Mutating a nanobody against a Pseudonocardia stress-response A/B barrel domain-containing protein

Target sequence: MLSHTVLFRLRRPFDDEQRAEFVAALRTFAAEAPLTAGPMTVTVNLGVRDPANARFADAALSATFTDAETFTSYLKHPRHQVLATEVLEPACASWLSLQAEVS

Starting nanobody, numbered sequentially along the chain rather than by an antibody scheme: QVQLQESGGGLVQAGGSLRLSCAASGTGLFIIGAGWYRQAPGKERELVASIRLFGGAEYADSVKGRFTISRDNAKNTVYLQMNSLKPEDTAVYYCAVKTLFRTTVSDGFDYWGQGTQVTVSS

The two are predicted to dock like this:
């Protein structure tokens, strides 16, 4: 099993409505995400620490995949490419992605 | 399955204004892009304005500074504010949208309205 986690940092300025639209897009995608081996989850920074600090992400996606081949197919899937092109690239200043083995 | 309902077209004198609306409804609806196209008699359909979820708006050169595209995602509605109208703006105007649930990565749109007539008299 492969664990996939992506942490997103939004562009600034991004007002509260734009942030809400970004989270809604992530949650809409996650509800019917292709090729996952279970639910895809969306988490949002609570703002407990200074949100202007560049070390803190604004949101995250987490999912598991059967294997690396399935994850590669997910990256190429048209629905993922639509999310990346139309939502992630215009909204995010940066992101960090991690693929790890689930034991 | 998305349906688009256009409104706000009609007859207006040169120099006047109109506001077109495009209300989207249906299942699996999350609009990530929208556009307005127009087609005058004997001409090909042309893009007038487009807008993305987080990107800016783009306009045809012939309408820049006069037309403004906008959206209200809470209402699933796209607007075209048309000011300083000219006889050359006379056309059928079509709304188009693309949604997050599309299975094709392209510049095109997934759903189209039936069009609304705009007529600008001299």
């Amino acid at each position: 099993m492969l664990s996939h986690t992506v942490l997103f940092r939004l562009r600034r300025p991004f007002d509260d409505e734009q942030r809400a639209e970004f989270v809604a897009a992530l949650r809409t995608f996650a509800a019917e995400a292709p090729l996952t081996a279970g639910p895809m989850t969306v988490t949002v920074n609570l703002g407990v620490r200074d949100p202007a600090n560049a070390r803190f992400a604004d949101a995250a996606l987490s999912a598991t995949f059967t294997d690396a081949e399935t994850f590669t197919s997910y990256l190429k899937h048209p629905r993922h490419q639509v999310l990346a092109t139309e939502v992630l690239e215009p909204a995010c200043a940066s992101w960090l992605s991690l693929q790890a083995e689930v034991s | 399955q998305v349906q688009l309902q256009e409104s706000g077209g009609g007859l207006v004198q040169a120099g006047g204004s109109l506001r077109l609306s495009c209300a989207a409804s249906g299942t699996g609806l999350f609009i990530i892009g929208a556009g307005w196209y127009r087609q005058a008699p004997g001409k090909e359909r042309e893009l007038v304005a487009s807008i993305r979820l987080f990107g800016g708006a783009e306009y045809a050169d012939s309408v820049k500074g006069r037309f403004t595209i906008s959206r209200d995602n809470a209402k699933n509605t796209v607007y075209l504010q048309m000011n300083s109208l000219k006889p050359e703006d006379t056309a059928v105007y079509y709304c188009a949208v693309k949604t997050l649930f599309r299975t094709t990565v392209s510049d095109g749109f997934d759903y189209w309205g039936q069009g609304t007539q705009v007529t600008v008299s001299s």

Every structure and binding outcome below came from computation, not from experiment.

1. The first mutant was p.Gly55Arg/p.Phe101Thr. Gly55 in CDR2 had no steady contact, while Phe101 in CDR3 lay against target Thr28 and Glu32. Predicted affinity improved over the starting nanobody, and both mutations were carried forward. Arg55 reached target Pro90 and hydrogen-bonded to the backbone of Thr85. Thr101 kept only Thr28, but binder Arg102 now formed a salt bridge with target Glu32, and binder Thr103 met target Arg79. Binder Lys98 traded its salt bridge with Glu86 for contact with Val82. Longer reach at 55 and a less crowded CDR3 could each have helped.

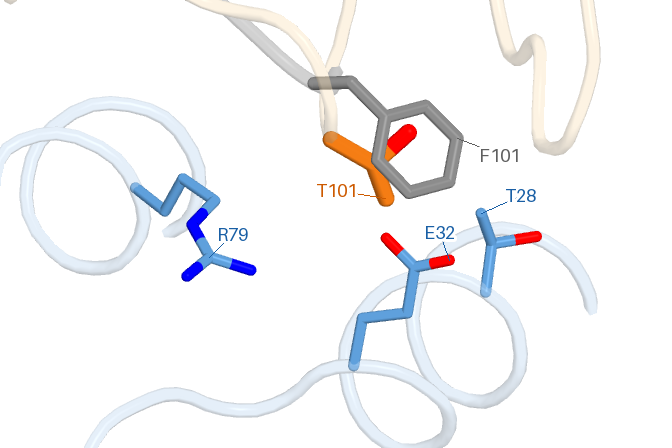
Close-up of p.Phe101Thr near target Thr28, Glu32 and Arg79, with the old side chain gray, the new one orange and target residues blue. Here and below, any dashes link polar atoms that lie close in one sampled model; only those that persist from model to model count as bonds in the text.

2. In p.Leu53Arg/p.Arg102Lys, CDR2 gave up a leucine resting on target Glu21, and CDR3 the arginine paired with target Glu32. The mutant was expected to bind about as well as the best design so far, and was not retained. Arg53 formed a salt bridge with Glu21, and binder Arg55 another with Glu89, but Lys102 only grazed Glu32. Binder Phe54 also slipped away from target Phe14, Gln18 and Ala91, so gains and losses may have cancelled.

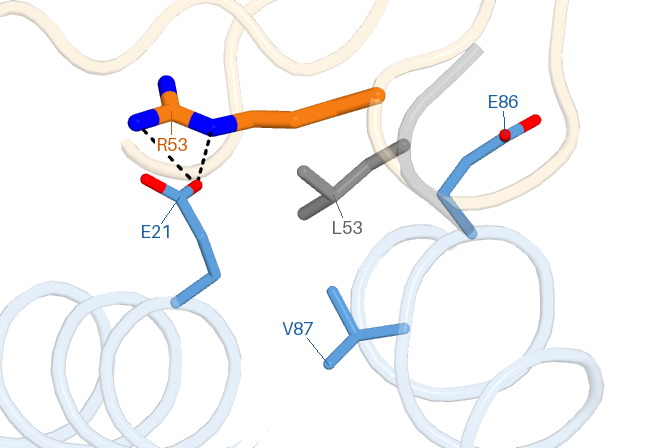
Close-up of p.Leu53Arg with target Glu21, Glu86 and Val87.

3. The mutant p.Phe54Val/p.Leu100Phe altered two hydrophobic residues. Phe54 had nestled among target Phe14, Gln18, Glu21, Phe22, Pro90 and Ala91, while Leu100 in CDR3 touched target Ala25, Thr28, Phe29 and Leu83. The modelled interaction lost much of its strength, and the mutant was discarded. Val54 retained only Gln18, Phe22 and Ala91. Phe100 left Ala25 but reached Val82 and Arg79, making a backbone hydrogen bond to the latter. Valine probably underfilled the pocket that the aromatic ring had occupied, although the larger residue at 100 may also have been a poor fit.

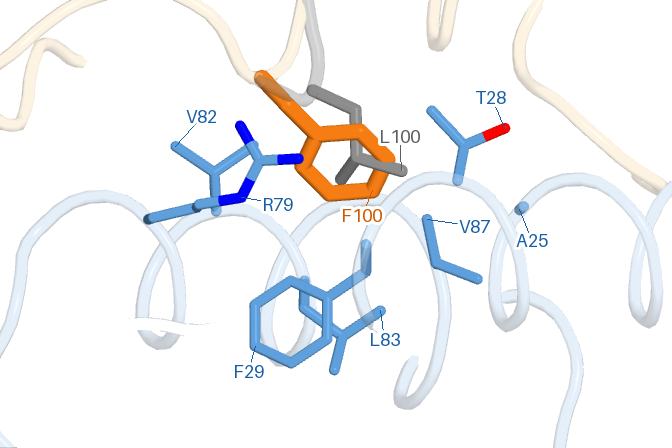
Close-up of p.Leu100Phe among target Ala25, Thr28, Phe29, Arg79, Val82 and Leu83.

4. Next came p.Phe54Thr/p.Arg55Thr/p.Ser106Leu. It replaced the ring in that pocket, the arginine touching target Thr85 and Pro90, and a CDR3 serine beside target Gln81. The combination was predicted to strongly disfavor complex formation and was dropped. Thr54 touched only Ala91, and Thr55 only Pro90. Leu106 added Pro78 to its Gln81 contact, but the salt bridge from binder Arg102 disappeared. The largely vacated pocket was the likeliest cause, since a small polar side chain buries far less hydrophobic surface than phenylalanine.

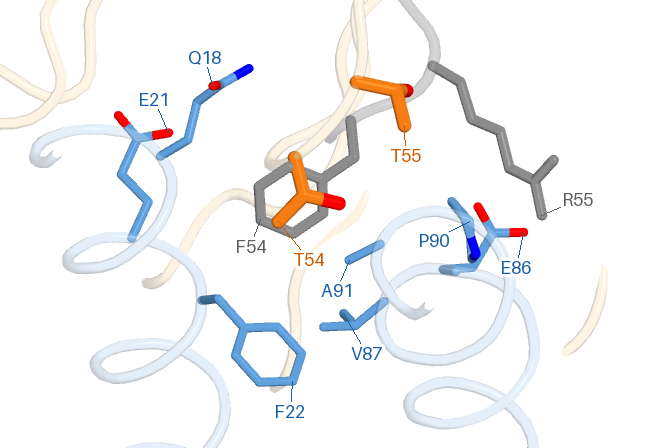
Close-up of p.Phe54Thr/p.Arg55Thr with target Gln18, Glu21, Phe22, Pro90 and Ala91.

5. In p.Gly28Asn/p.Lys98Ile, the original CDR1 glycine had merely brushed target Thr28, and the CDR3 lysine had rested on target Val82. Computed affinity was maintained, and the best design so far stayed in place. Asn28 hydrogen-bonded to target Glu32, while binder Arg102 lost its salt bridge to the same residue. Ile98 made no lasting contact, but binder Arg102 and Val105 took up Val82. Both target residues seemed simply to have changed partners.

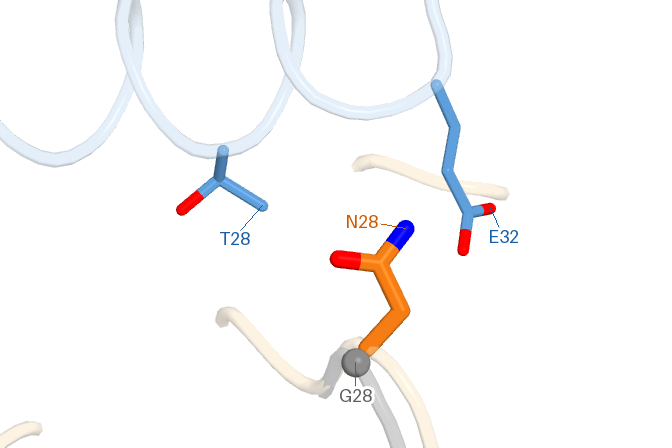
Close-up of p.Gly28Asn beside target Thr28 and Glu32.

6. The mutant p.Ile32Thr/p.Leu53Trp/p.Ser106Gly involved all three CDRs. Ile32 had lain against target Glu86, Leu53 against Glu21 and Ser106 against Gln81. These mutations were expected to weaken binding, and none was kept. Thr32 and Trp53 preserved their predecessors' contacts, whereas Gly106 left Gln81 and only skimmed Glu86. Binder Phe54 lost target Phe14 and Gln18, which suggested that the changes around it had unseated the ring.

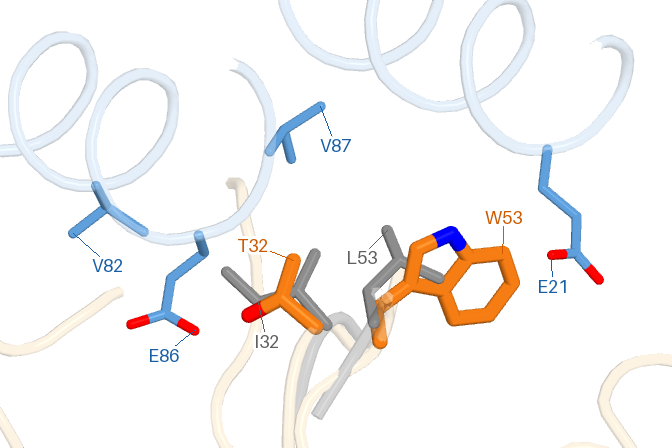
Close-up of p.Leu53Trp/p.Ile32Thr with target Glu21, Val82, Glu86 and Val87.

7. Both mutations of p.Arg102Tyr/p.Val105Ile fell in CDR3, where Arg102 had paired with target Glu32 and Val105 had scarcely reached target Val82. The modelled interaction kept the strength of the best design so far, without displacing it. Tyr102 found no steady partner, while Ile105 touched target Pro78. Either this hydrophobic contact offset the lost salt bridge, or the bridge was worth little, as is common for charge pairs exposed to water.

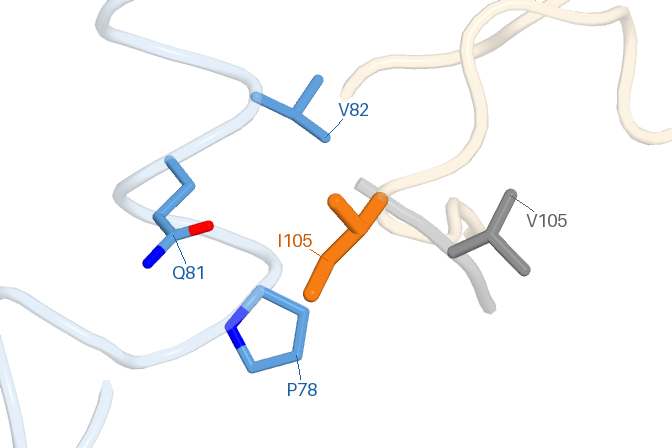
Close-up of p.Val105Ile near target Pro78, Gln81 and Val82.

8. In p.Arg55Met/p.Thr103Val/p.Ser106Leu, the outgoing Arg55 had contacted target Thr85 and Pro90, Thr103 had touched Arg79 and Val82, and Ser106 had touched Gln81. The combination was predicted to favor complex formation and became the best design so far. Met55 kept Pro90 without the hydrogen bond. Val103 held the same partners as threonine, Leu106 extended to Pro78, and binder Leu100 gained Val82. More hydrophobic surface against this target helix plausibly helped, though no single mutation could be credited. Leu106 had also appeared in mutant 4, where any benefit was presumably swamped by the CDR2 changes.

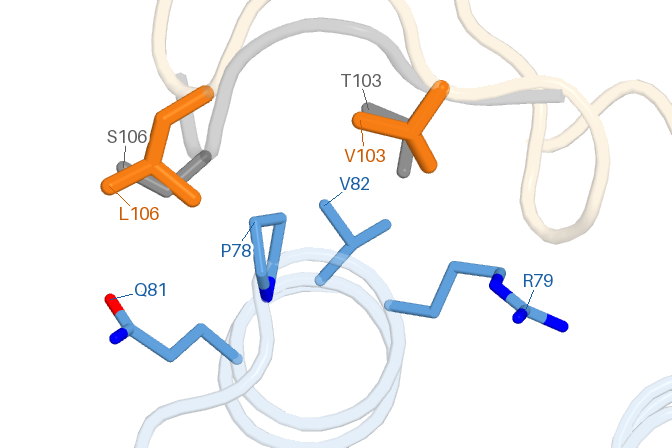
Close-up of p.Thr103Val/p.Ser106Leu against target Pro78, Arg79, Gln81 and Val82.

9. The mutant p.Ile32Phe/p.Leu53Val enlarged the residue touching target Glu86 and shortened the one touching target Glu21. Predicted affinity fell sharply, and the pair was rejected. Phe32 spread onto target Ala25 and Val87, but Val53 was left only just in reach of Glu21 and Glu86. Binder Phe54 again lost Phe14 and Gln18. The new contacts may have come at the price of pushing CDR2 out of position.

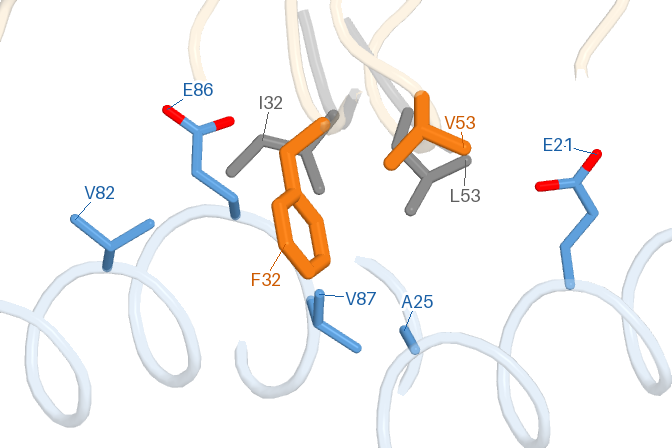
Close-up of p.Ile32Phe/p.Leu53Val with target Glu21, Ala25, Glu86 and Val87.

10. In p.Leu53Val/p.Leu100Glu/p.Thr101Tyr, Leu53 had touched target Glu21, Leu100 had sat among Ala25, Phe29, Val82 and Leu83, and Thr101 had touched Thr28. The mutant was expected to bind far more weakly and was set aside. No reliable binding arrangement emerged, so its contacts could not be read. Burying a carboxylate in a hydrophobic patch is generally costly, which made Glu100 a suspect, but Val53 had also been part of mutant 9.

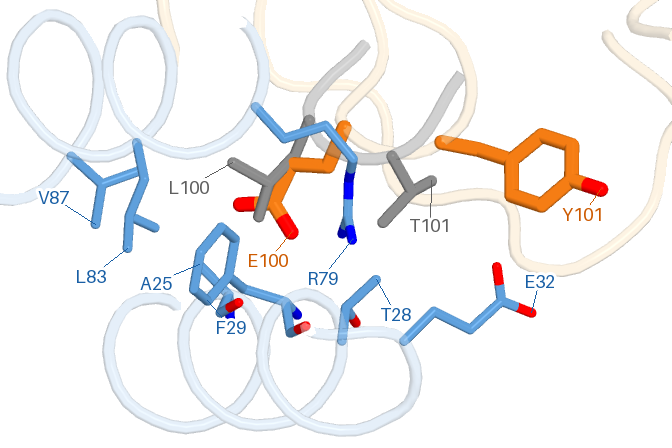
Close-up of p.Leu100Glu/p.Thr101Tyr with target Ala25, Thr28, Phe29, Glu32 and Leu83.

11. The mutant p.Met55Arg/p.Thr101Asn restored arginine where methionine had rested on target Pro90, and replaced the threonine on target Thr28. The modelled interaction gained strength, making this the best design so far. Arg55 and Asn101 kept those same partners, and the earlier hydrogen bond to Thr85 did not return. Binder Leu100 exchanged target Val82 for Thr28. These small shifts did not explain the gain, although a positive charge may have suited the acidic neighborhood of target Glu86 and Glu89.

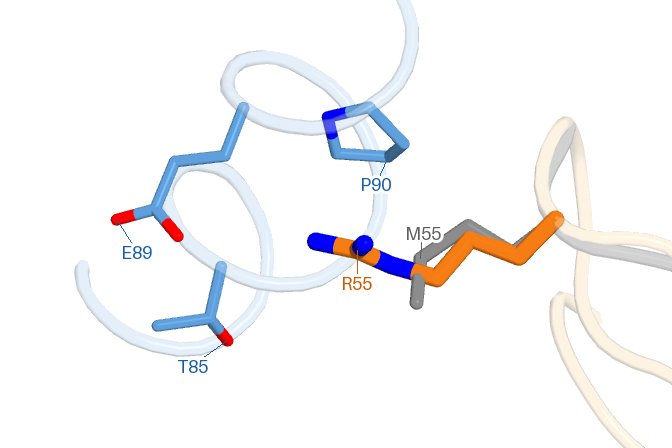
Close-up of p.Met55Arg near target Thr85, Glu89 and Pro90.

12. In p.Leu53Phe/p.Asn101Ser, the original residues had touched target Glu21 and Thr28, respectively. The pair was predicted to disfavor complex formation heavily and was not adopted. Phe53 and Ser101 made only glancing contacts. Binder Phe54 moved away from target Phe14, Gln18 and Ala91 toward Glu86 and Val87. Its ring had now lost Phe14 and Gln18 in every mutant at position 53 with readable contacts, suggesting that Leu53 helped to seat it.

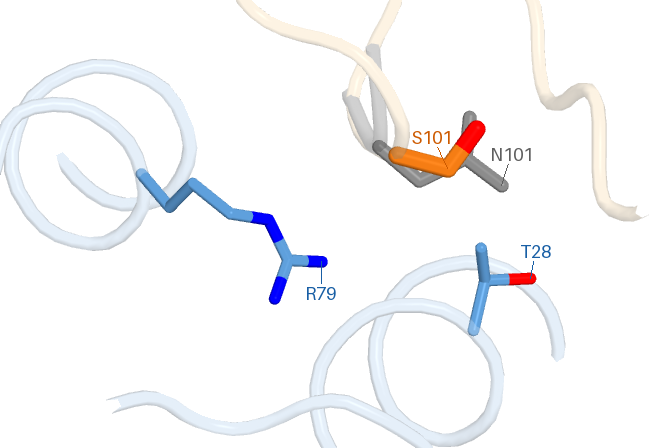
Close-up of p.Asn101Ser with target Thr28 and Arg79.

13. The mutant p.Phe54Val/p.Leu100Trp/p.Val103Phe shrank the residue in the pocket by target Phe22. It also enlarged Leu100, which had touched target Ala25, Thr28 and Leu83, and Val103, which had touched Arg79 and Val82. Computed affinity worsened greatly, and the mutations were abandoned. The complex could not be modelled with confidence. An underfilled pocket beneath CDR2 and crowding beneath CDR3 were both plausible causes.

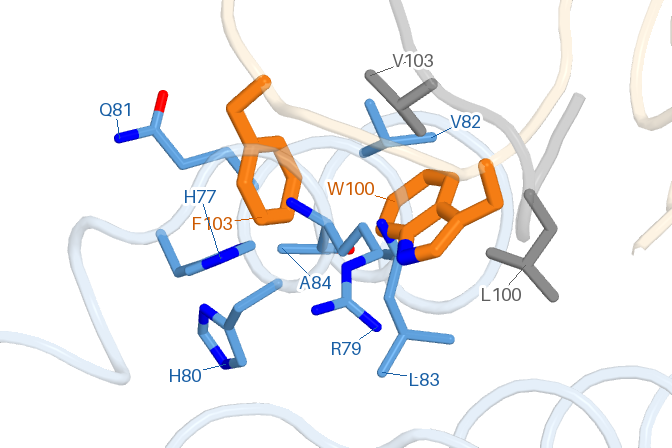
Close-up of p.Leu100Trp/p.Val103Phe, laid onto the earlier design's pose, with target Arg79, Val82 and Leu83.

14. In p.Leu53Met/p.Phe54Asp, both the leucine on target Glu21 and the neighboring ring in the pocket were replaced. This was expected to weaken binding severely, and the best design so far was unchanged. The nanobody's placement was too uncertain to assign contacts. Aspartate probably failed to fill the largely hydrophobic pocket, while also bringing a negative charge close to Glu21.

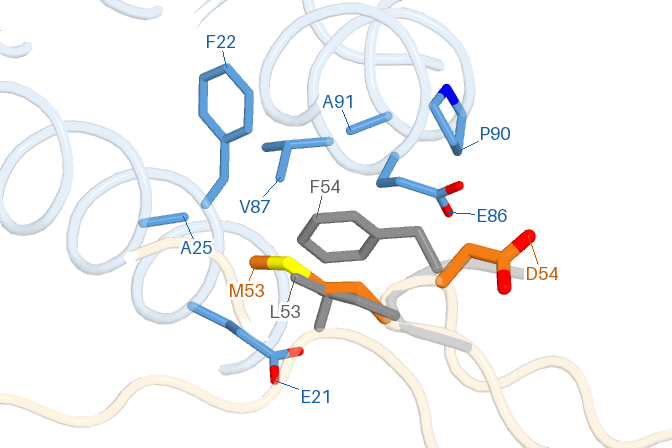
Close-up of p.Phe54Asp/p.Leu53Met with target Glu21, Phe22, Val87, Pro90 and Ala91.

15. The mutant p.Phe30Leu/p.Phe54Arg/p.Arg102Met changed the CDR1 ring lying across target Ala24, Ala25 and Thr28, the CDR2 ring in the pocket, and the partner of target Glu32. The predicted interaction was far weaker than that of the best design so far, and the mutant was discarded. Again there was no trustworthy model of the complex. Because mutants 2 and 7 had tolerated replacement of Arg102, suspicion fell on the two lost rings. Arginine is long, but a poor substitute for a flat, nonpolar side chain.

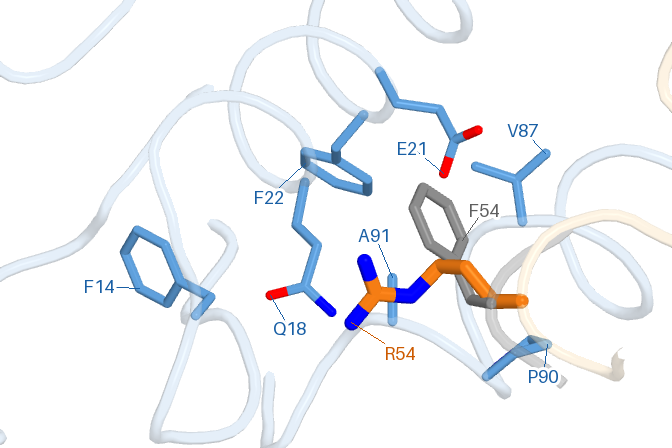
Close-up of p.Phe54Arg among target Phe14, Gln18, Glu21, Phe22, Pro90 and Ala91.

16. In p.Ile32Leu/p.Val103Thr/p.Leu106Ser, the isoleucine on target Glu86 became leucine. Val103, on target Arg79 and Val82, and Leu106, on Gln81, reverted to their starting identities. The combination was predicted to disfavor complex formation and was not kept. Leu32 still touched Glu86, but Thr103 made only faint contact and Ser106 nothing steady. Binder Asn101 and Arg102 also let go of Thr28 and Glu32. This agreed with mutant 8 in suggesting that hydrophobic residues at 103 and 106 steadied CDR3, although Leu32 could have contributed to the loss.

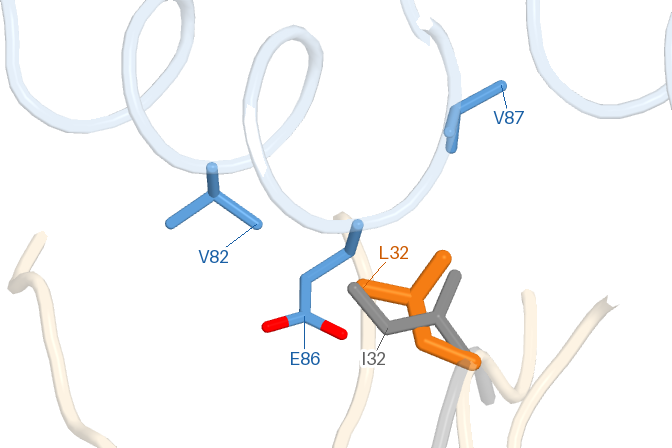
Close-up of p.Ile32Leu with target Val82, Glu86 and Val87.

The best design overall was mutant 11, which differed from the start by p.Gly55Arg/p.Phe101Asn/p.Thr103Val/p.Ser106Leu. It was predicted to bind far better than the starting nanobody, and its interface was modelled with confidence.

Final sequence: QVQLQESGGGLVQAGGSLRLSCAASGTGLFIIGAGWYRQAPGKERELVASIRLFRGAEYADSVKGRFTISRDNAKNTVYLQMNSLKPEDTAVYYCAVKTLNRVTVLDGFDYWGQGTQVTVSS

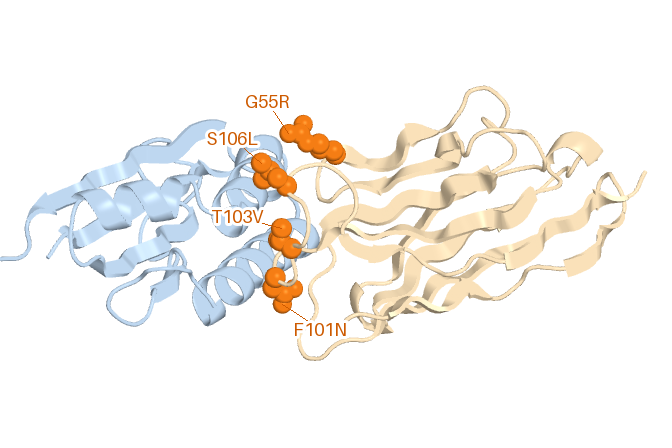
The whole final complex, with the target pale blue, the nanobody pale orange and side chains that differ from the start shown as orange spheres.

Taken together, the predictions favored two hydrophobic anchors on the binder. One was Phe54, in the pocket lined by target Phe14, Phe22, Pro90 and Ala91. The other was Leu100, between target Ala25, Thr28 and Leu83. Every mutant replacing either fared far worse, although each carried other mutations too. Leu53 and Ile32 appeared to support this fit, and Phe30 covered the helix around target Ala24 and Ala25.

Around the anchors, the predictions favored arginine at 55, a modest polar residue at 101, and aliphatic residues at 103 and 106 against target Arg79, Gln81 and Val82. Binder Arg52 paired with target Glu86, and framework Arg71 and Asn73 with target Glu21, but none of the three was mutated. Positions 98 and 102 seemed more forgiving, and new polar bonds did not guarantee a gain. The changes to avoid, on these predictions, were small or charged residues at 54, aromatic or acidic residues at 100, and substitutions at 32 or 53 that drew Phe54 out of its pocket.